# Reading the interface between a minibinder and Immunity protein 26

The starting design was a 64-residue minibinder that lay with its second helix and the following loop against Immunity protein 26, from Flavobacteriales.

Target sequence: MEAGTLLYIKNYMFDNGQRKDKFFLILKRVGDSDALLISLPSSKDYVPSTQSNCVEISSANQTAFIFNAGEIITNTNFSFSVRTYLYGQYITVKSVDDFNNDYPQEGRDYEKIGKLKYRILQQVIDCFKQSATVKNKIKKIL

Starting binder sequence: VTLEEFVREAARRPLSPPDNPDEAALRRAAESYVRYGAPSGPDSDPEEDRRLRRMARRALGLPD

Backbone model:
């Protein structure tokens, strides 16, 4: 689970008890045992139309990074099917051991879609480092 | 069903267009929807997702 890895988790358990497939992006490794992850939100779009890929949304206390539909973003030529937002408030630290216990088998439990192109990963990291709303403990890890 | 019609339906909101999205970008978006759908949240509707996957297949000329 290297930095920049885009994961597709099969049958992910949401807090409301529903199970659905879900994307995760690994932003960085934290020591040997942890990874800095961001879940991709599927909630309502609060991001106004803009030319920038990194948007501060003061009214929602959020910073968002934007991937466009059909934009190739990984070394495996992956593109999101719809305009997709990473929200800085949803960056979390997760134990690698906990992940491996929940999703032990590649192919069955999860797919490694690919790694973000280095330039795009740096743009994502820089976007959240500059954020007014990302937690300071997260910014120190980025 | 065209690739443009599928992409507009899947977006479910006004989009800031990328600089003149071309046929290849629309095709990649539809192919990604067939394989992975859209990013999901706890409130996603699975029947809507199935409908949109069928629409994407039709836009690509794939069998149902």
């Amino acid at each position: 689970m290297e930095a920049g890895t885009l994961l597709y988790i099969k049958n992910y358990m949401f807090d409301n008890g529903q199970r659905k497939d879900k994307f995760f992006l690994i932003l960085k490794r934290v020591g040997d045992s942890d990874a800095l992850l961001i879940s991709l939100p599927s909630s309502k779009d609060y991001v106004p139309s803009t030319q920038s890929n990194c948007v501060e949304i003061s009214s929602a206390n959020q910073t968002a990074f934007i991937f466009n539909a059909g934009e190739i973003i990984t070394n495996t030529n992956f593109s999101f099917s719809v305009r997709t937002y990473l929200y800085g408030q949803y960056i979390t630290v997760k134990s690698v051991d906990d992940f491996n216990n929940d999703y032990p088998q590649e192919g069955r439990d999860y797919e490694k879609i690919g790694k973000l192109k280095y330039r795009i990963l740096q743009q994502v990291i820089d976007c959240f480092k500059q954020s007014a709303t990302v937690k300071n403990k997260i910014k120190k890890i980025l | 069903v065209t690739l443009e019609e599928f992409v507009r339906e899947a977006a479910r909101r006004p989009l800031s267009p990328p600089d003149n999205p071309d046929e290849a970008a629309l095709r990649r978006a539809a192919e990604s929807y067939v394989r992975y759908g859209a990013p999901s949240g706890p409130d996603s509707d699975p029947e809507e997702d199935r409908r949109l996957r069928r629409m994407a297949r039709r836009a690509l000329g794939l069998p149902d």

Along that helix, binder Ala25, Arg28, Ala29, Ser32 and Tyr33 met the target loops around Gly70 and Ser81. At its end, binder Arg35 formed a salt bridge with target Glu111, and binder Tyr36 settled among several aromatic side chains. The binder loop from Gly37 to Ser44 then ran toward target Phe14 and Lys20, while binder Leu15, in an earlier loop, rested on target Arg83.

All structures and binding effects here are computed estimates, which only experiments could confirm. Each round mutated the template, meaning the best binder so far.

## Round 1: positions 16 and 41

Serine 16 was changed to glutamine and glycine 41 to serine. The old serine had grazed target Ser49 and Arg83, and the glycine backbone had hydrogen-bonded to target Lys20. The pair was a predicted gain and entered the template.

Binder Gln16 found no steady partner, and Ser41 kept the backbone bond. Elsewhere, binder Tyr33 gained packing against target Val82, and binder Pro39 against target Ser42 and Ser43. Replacing a flexible glycine may have settled the loop, though neither mutation was tested alone.

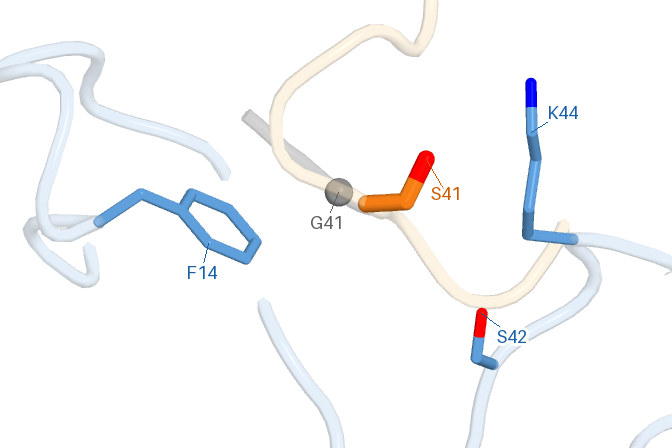
Glycine 41 to serine near target Phe14, Ser42 and Lys44, with the old side chain in gray, the new in orange and target residues in blue. In every panel, a dashed line is a polar contact in that particular model; some don't hold up in repeat predictions, and the text doesn't count them.

## Round 2: positions 39, 40 and 42

Proline 39 went to isoleucine, serine 40 to aspartate and proline 42 to asparagine. The first proline had nestled against target Phe23, Phe80 and their neighbors, while the other two residues touched target Phe14 and made hydrogen bonds around target Lys20.

By the model, this variant was far less likely to bind, and it could not be placed reliably. Losing both prolines may have loosened the loop, but the serine's share cannot be separated out.

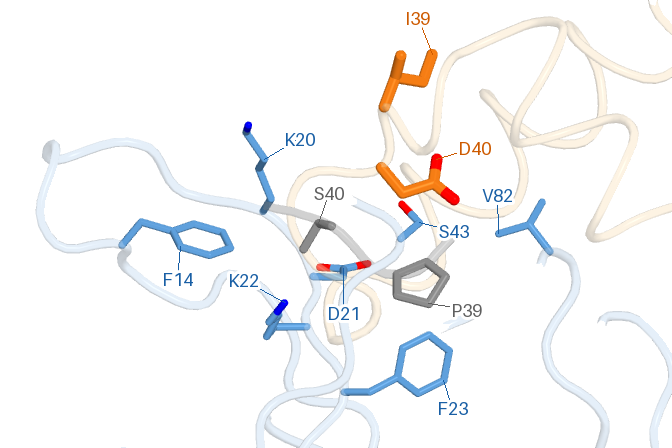
Proline 39 to isoleucine and serine 40 to aspartate, overlaid on the template's pose near target Phe14, Lys20 and Phe23.

## Round 3: positions 32 and 40

This round took serine 32 to leucine and serine 40 to glutamine. The serines had hydrogen-bonded to the target backbone at Ser79 and Asp21, respectively. The variant underperformed badly in silico.

The leucine lay against target Phe78 and Ser79 and the glutamine against target Lys20, but both of those bonds were gone. Binder Ala25 and Arg28 also let go of target Gly70. Extra bulk was apparently a poor substitute for short, well-placed hydroxyls.

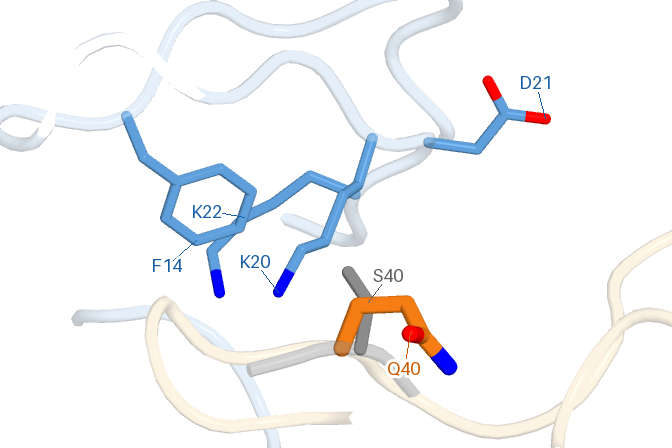
Serine 40 to glutamine beside target Phe14, Lys20, Asp21 and Lys22.

## Round 4: positions 32 and 36

Serine 32 to tyrosine was paired with tyrosine 36 to arginine. The serine had touched target Ser79 and Ser81. The original tyrosine had fitted among target Tyr8, Phe23, Phe78 and Ile113 and hydrogen-bonded to target Glu111.

The result was a large predicted loss, with no dependable binding geometry. Arginine could in principle pair with the glutamate, but it probably suited the nonpolar surroundings poorly; the other mutation may have contributed too.

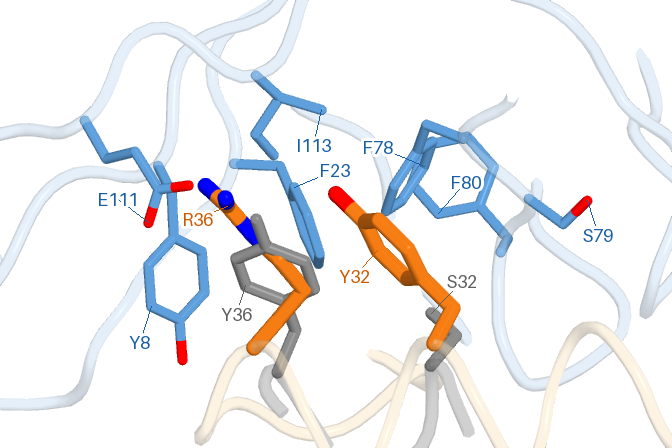
Tyrosine 36 to arginine and serine 32 to tyrosine, overlaid on the template's pose near target Tyr8, Phe78 and Glu111.

## Round 5: positions 33, 39 and 43

The mutations were tyrosine 33 to glycine, proline 39 to leucine and aspartate 43 to asparagine. On the target, the tyrosine had covered Ser81 and Val82, the proline had met the Phe23 patch, and the aspartate had formed a salt bridge with Lys44.

Together they were computed to be strongly unfavorable, leaving the binder's position uncertain. A weaker helix, a freer loop and a missing charge are all plausible causes.

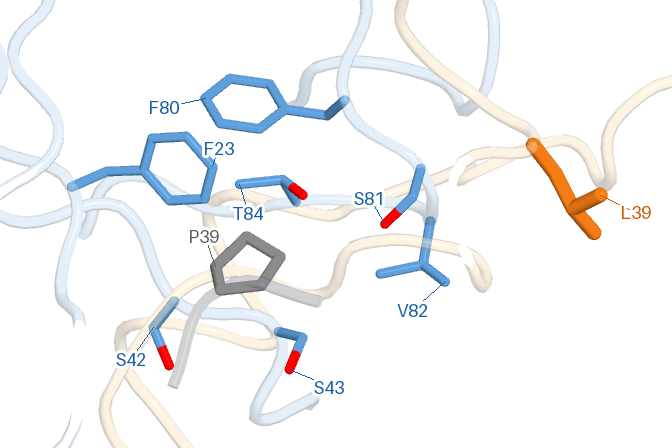
Proline 39 to leucine, overlaid on the template's pose near target Phe23, Phe80 and Thr84.

## Round 6: positions 39, 41 and 42

Proline 39 was mutated to glutamate, serine 41 to valine and proline 42 to lysine. The prolines had leaned on target Phe23 and Phe14, respectively, and the serine backbone had bonded to target Lys20. The set was predicted to destabilize the complex.

The binder shifted. Its glutamate formed salt bridges with target Lys20 and Lys22, its lysine hydrogen-bonded to target Tyr8, and its valine made no lasting contact. The new charge pairs seemingly did not repay the lost aromatic packing and backbone bonds.

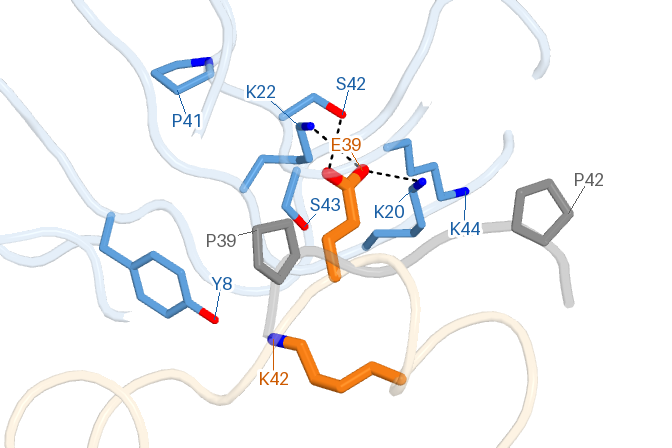
Proline 39 to glutamate and proline 42 to lysine near target Tyr8, Lys20 and Lys22, with the old binder overlaid on the new pose.

## Round 7: position 32

Serine 32, which bonded to the backbone of target Ser79 and rested on target Ser81, was changed to glycine. This brought a large predicted loss, and no trustworthy pose emerged. Glycine cannot crowd anything, so the likely costs were the missing hydroxyl and a less stable helix.

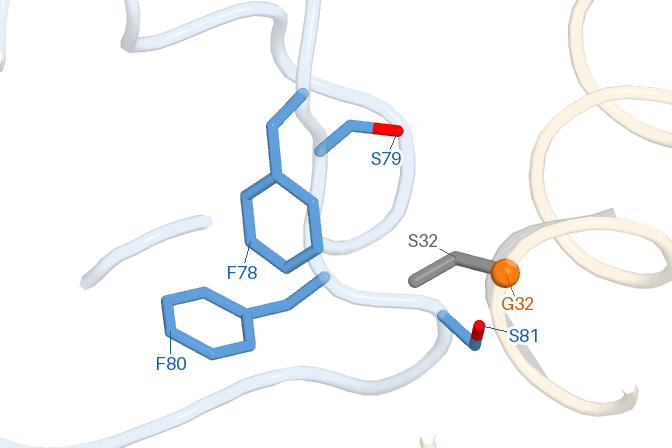
Serine 32 to glycine beside target Phe78, Ser79, Phe80 and Ser81.

## Round 8: position 32

Serine 32, with the same contacts to target Ser79 and Ser81, went to lysine. The model made this design much less likely to bind and could not dock it with confidence. Lysine is comfortable in helices, which suggests that serine's small size and hydrogen bond mattered beyond any effect on helix stability.

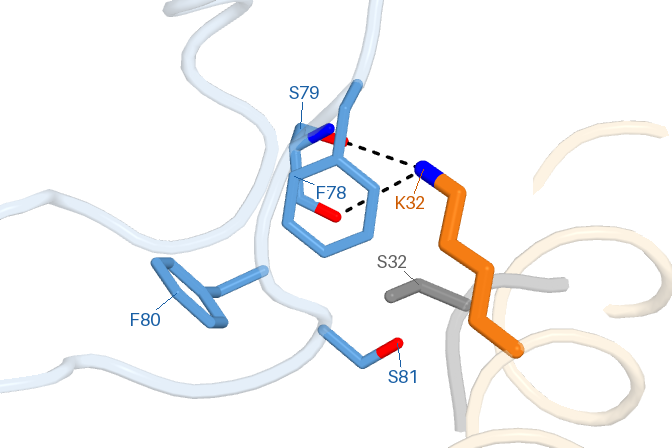
Serine 32 to lysine alongside target Phe78 through Ser81.

## Round 9: positions 7, 14 and 26

Valine 7 went to methionine, proline 14 to histidine and leucine 26 to methionine. None of the three had been in steady contact with the target. The variant outperformed the template in silico and replaced it.

Binder Met7 brushed target Ala69, binder His14 brushed target Ser43 and Val82, and binder Met26 had no regular partner. Binder Gln16 now lay on target Arg83 and bonded to its backbone, while binder Arg13 no longer sat near that like charge. Removing the proline may have let this segment rearrange, although the methionines could share the credit.

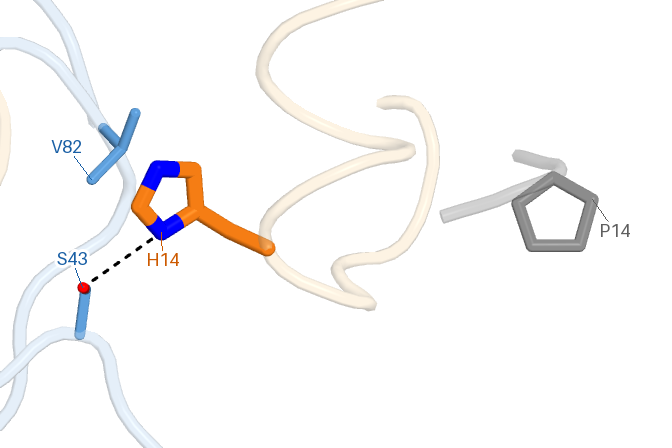
Proline 14 to histidine near target Ser43 and Val82, with the old binder overlaid on the new pose.

## Round 10: position 28

Arginine 28 was mutated to tyrosine. It had hydrogen-bonded to the backbone of target Gly70 and stretched across target Ile72. The change was computed to be highly unfavorable, with no convincing placement of the binder. A rigid ring probably could not reproduce arginine's flexible reach to the backbone.

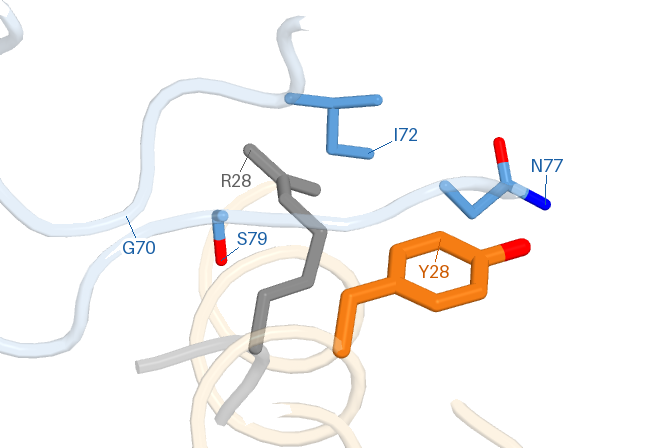
Arginine 28 to tyrosine near target Gly70, Ile72, Asn77 and Ser79.

## Round 11: positions 25, 36 and 41

Alanine 25 to isoleucine came with tyrosine 36 to glutamate and serine 41 to proline. Their respective target partners had been Gly70, the aromatic pocket beside Glu111, and Lys20.

The combination was predicted to destabilize the complex severely, and it gave no reliable structure. Glutamate might have been repelled by target Glu111, though added bulk on the helix or a constrained loop could also have hurt.

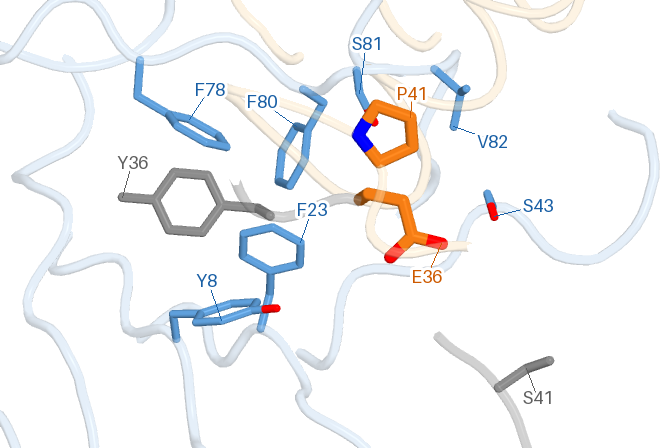
Tyrosine 36 to glutamate and serine 41 to proline, overlaid on the template's pose near target Tyr8, Phe23 and Phe78.

## Round 12: positions 28, 36 and 41

Arginine 28 went to glutamate, tyrosine 36 to glutamine and serine 41 to aspartate. These had hydrogen-bonded to target Gly70, Glu111 and Lys20, respectively. In silico, the design underperformed by a wide margin.

Its pose was unresolved, so any explanation is tentative: glutamate cannot donate arginine's hydrogen bond, and glutamine lacks a ring to fill the pocket.

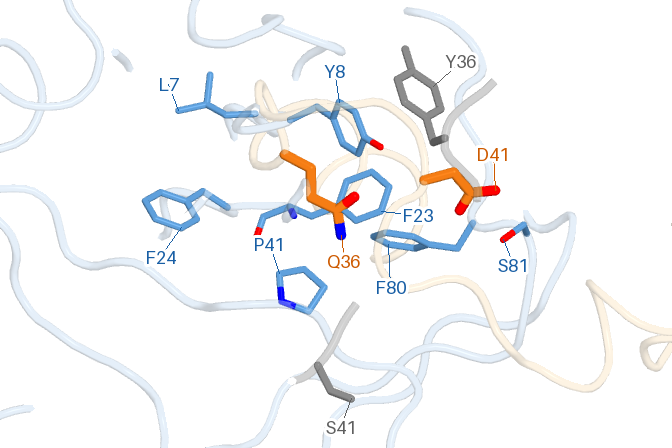
Serine 41 to aspartate and tyrosine 36 to glutamine, overlaid on the template's pose near target Tyr8, Phe23 and Phe80.

## Round 13: positions 16, 29 and 32

This round changed glutamine 16 to asparagine, alanine 29 to valine and serine 32 to glutamine. On the target, the first had engaged Arg83, the second Ala69 and Ser81, and the third Ser79 and Ser81. A large predicted loss followed.

The replacements touched target Arg83, Ser81 and Phe78, respectively, but the bonds to the target backbone at Arg83, Ser79 and Gly70 disappeared. Larger side chains may have pushed the helix out of register.

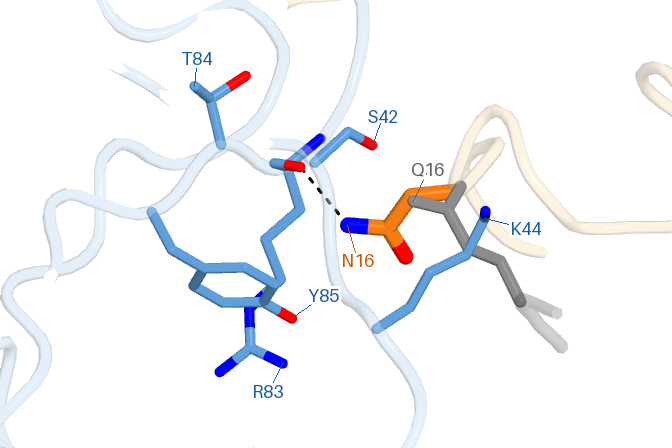
Glutamine 16 to asparagine near target Arg83, Thr84 and Tyr85, with the old binder overlaid on the new pose.

## Round 14: position 15

Leucine 15, by now only skimming target Tyr46, was changed to histidine. The mutation was computed to be favorable and was carried forward. Histidine made the same glancing contact, so the contacts do not explain the improvement.

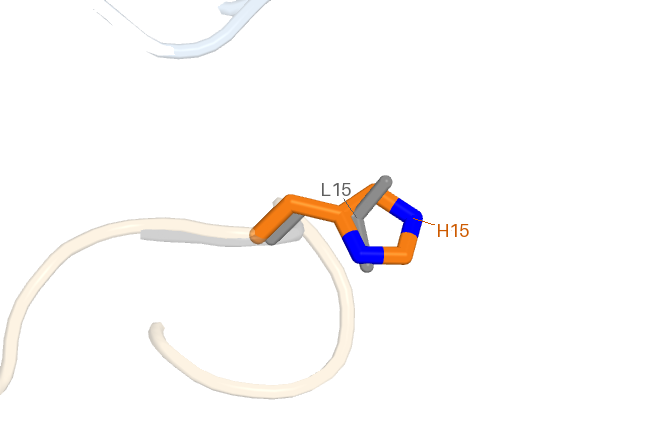
Leucine 15 to histidine, with no target residue near enough to be drawn.

## Round 15: position 17

Proline 17, which sat against target Tyr46 and Arg83, went to alanine. By the model, the variant was about as likely to bind, and the template kept its proline.

The alanine only grazed target Asp45 and Arg83, while binder Gln16 gained a bond to the backbone of target Ser43, perhaps offsetting the lost packing.

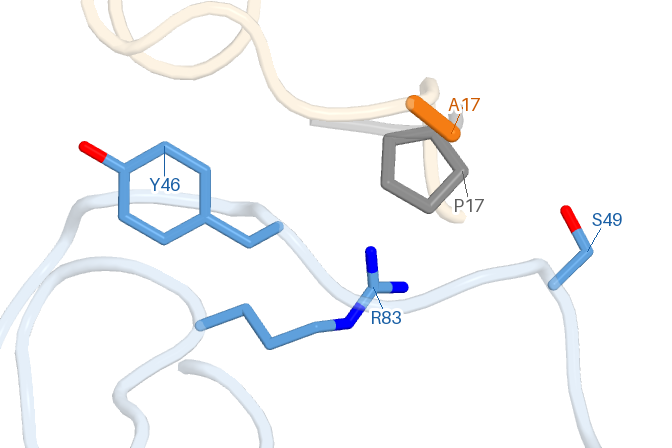
Proline 17 to alanine beside target Tyr46, Ser49 and Arg83.

## Round 16: positions 36 and 38

Tyrosine 36 was changed to leucine and alanine 38 to glycine. The tyrosine had filled the target's aromatic pocket, and the alanine had touched target Val82. The pair was predicted to be strongly destabilizing.

Leucine still met target Tyr8, Phe23 and Phe78, but it missed target Glu111 and Ile113 and lacked the tyrosine's hydrogen bonds. The glycine merely brushed target Ser81, and binder Pro39 came off target Phe23. Hydrophobicity alone may not satisfy the pocket, though a looser loop could also be responsible.

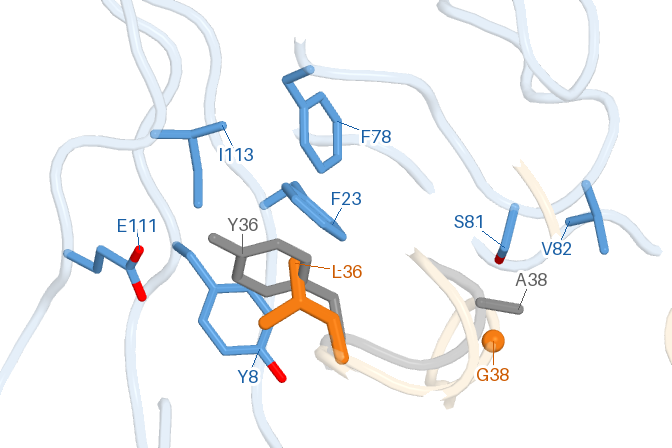
Tyrosine 36 to leucine and alanine 38 to glycine near target Tyr8, Phe23, Val82 and Glu111.

## Round 17: position 29

Alanine 29, tucked against target Ala69 and Ser81, was mutated to histidine. The design underperformed sharply in silico.

The histidine bonded to the backbone of target Gly70, but binder Ala25 and Arg28 lost their own contacts with that residue. The ring was probably too large for the alanine's niche and displaced its neighbors.

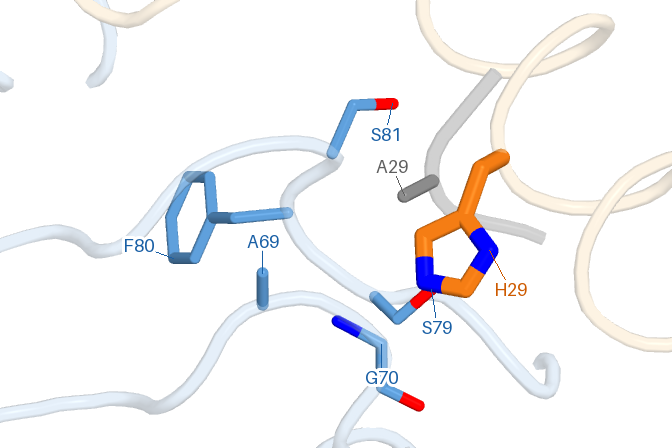
Alanine 29 to histidine near target Ala69, Gly70 and Ser81.

## Round 18: positions 29 and 32

Alanine 29 to glycine was combined with serine 32 to tyrosine. Both old residues had rested on target Ser81, and the serine had bonded to target Ser79. The predicted loss was large.

The glycine backbone bonded to target Ser81, while the tyrosine lay along target Asn77 and Phe78 and bonded to the backbone of target Thr76. Binder Tyr33 left target Val82, and binder Gly37 lost its bond to target Ser81, suggesting that the helix had reseated less snugly.

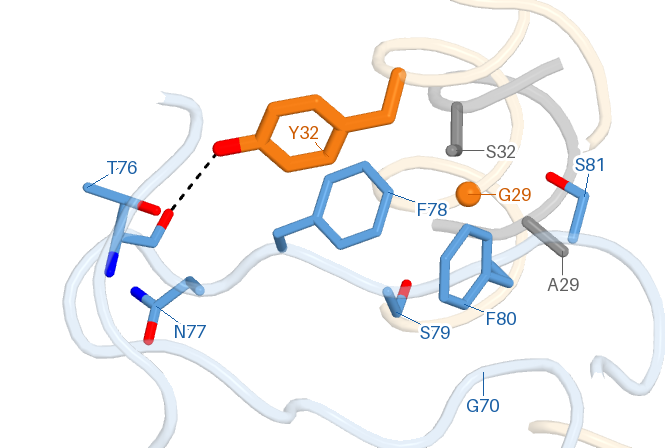
Serine 32 to tyrosine and alanine 29 to glycine near target Thr76, Phe78 and Ser81.

## The best design and what the target wants

The best design came from round 14 and far outperformed the start in silico, with a confidently predicted interface. It carried valine 7 to methionine, proline 14 to histidine, leucine 15 to histidine, serine 16 to glutamine, leucine 26 to methionine and glycine 41 to serine.

Final binder sequence: VTLEEFMREAARRHHQPPDNPDEAAMRRAAESYVRYGAPSSPDSDPEEDRRLRRMARRALGLPD

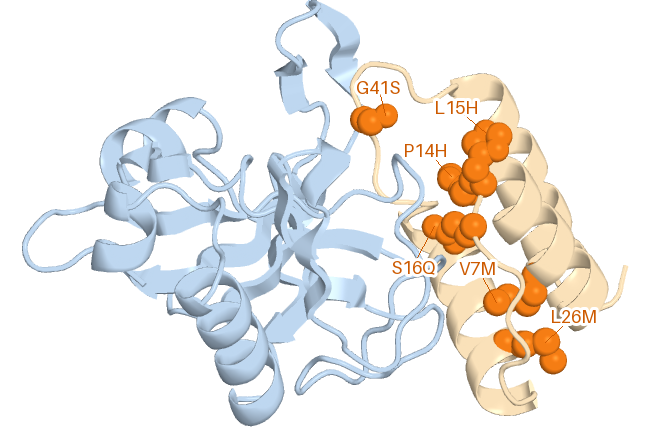
The whole final complex, with the target in pale blue, the binder in pale orange and side chains that differ from the start as orange spheres.

The predictions favored a close-fitting helix that hydrogen-bonded to the target's loop backbone. Single mutations gave the clearest evidence, supporting a long donor at binder Arg28, a small side chain at Ala29 and a short hydroxyl at Ser32.

Combined mutations suggested, less directly, that binder Tyr36 needed both its ring and its hydroxyl, and that the binder loop was best with rigid Pro39 and Pro42 against target aromatics and a small, polar Ser40 between them. Binder Arg35 and Asp43 supplied salt bridges to target Glu111 and Lys44, though neither was tested alone.

The predicted gains came from the margins, where the binder ended with His14 hydrogen-bonded to target Ser43, Gln16 bonded to target Arg83 and Ser41 against target Lys44. The predictions therefore favored exploring those edges, while avoiding bulk at binder positions 29 and 32, glycine on the contacting helix face, and new charges in place of the binder's Tyr36, Pro39 or Pro42.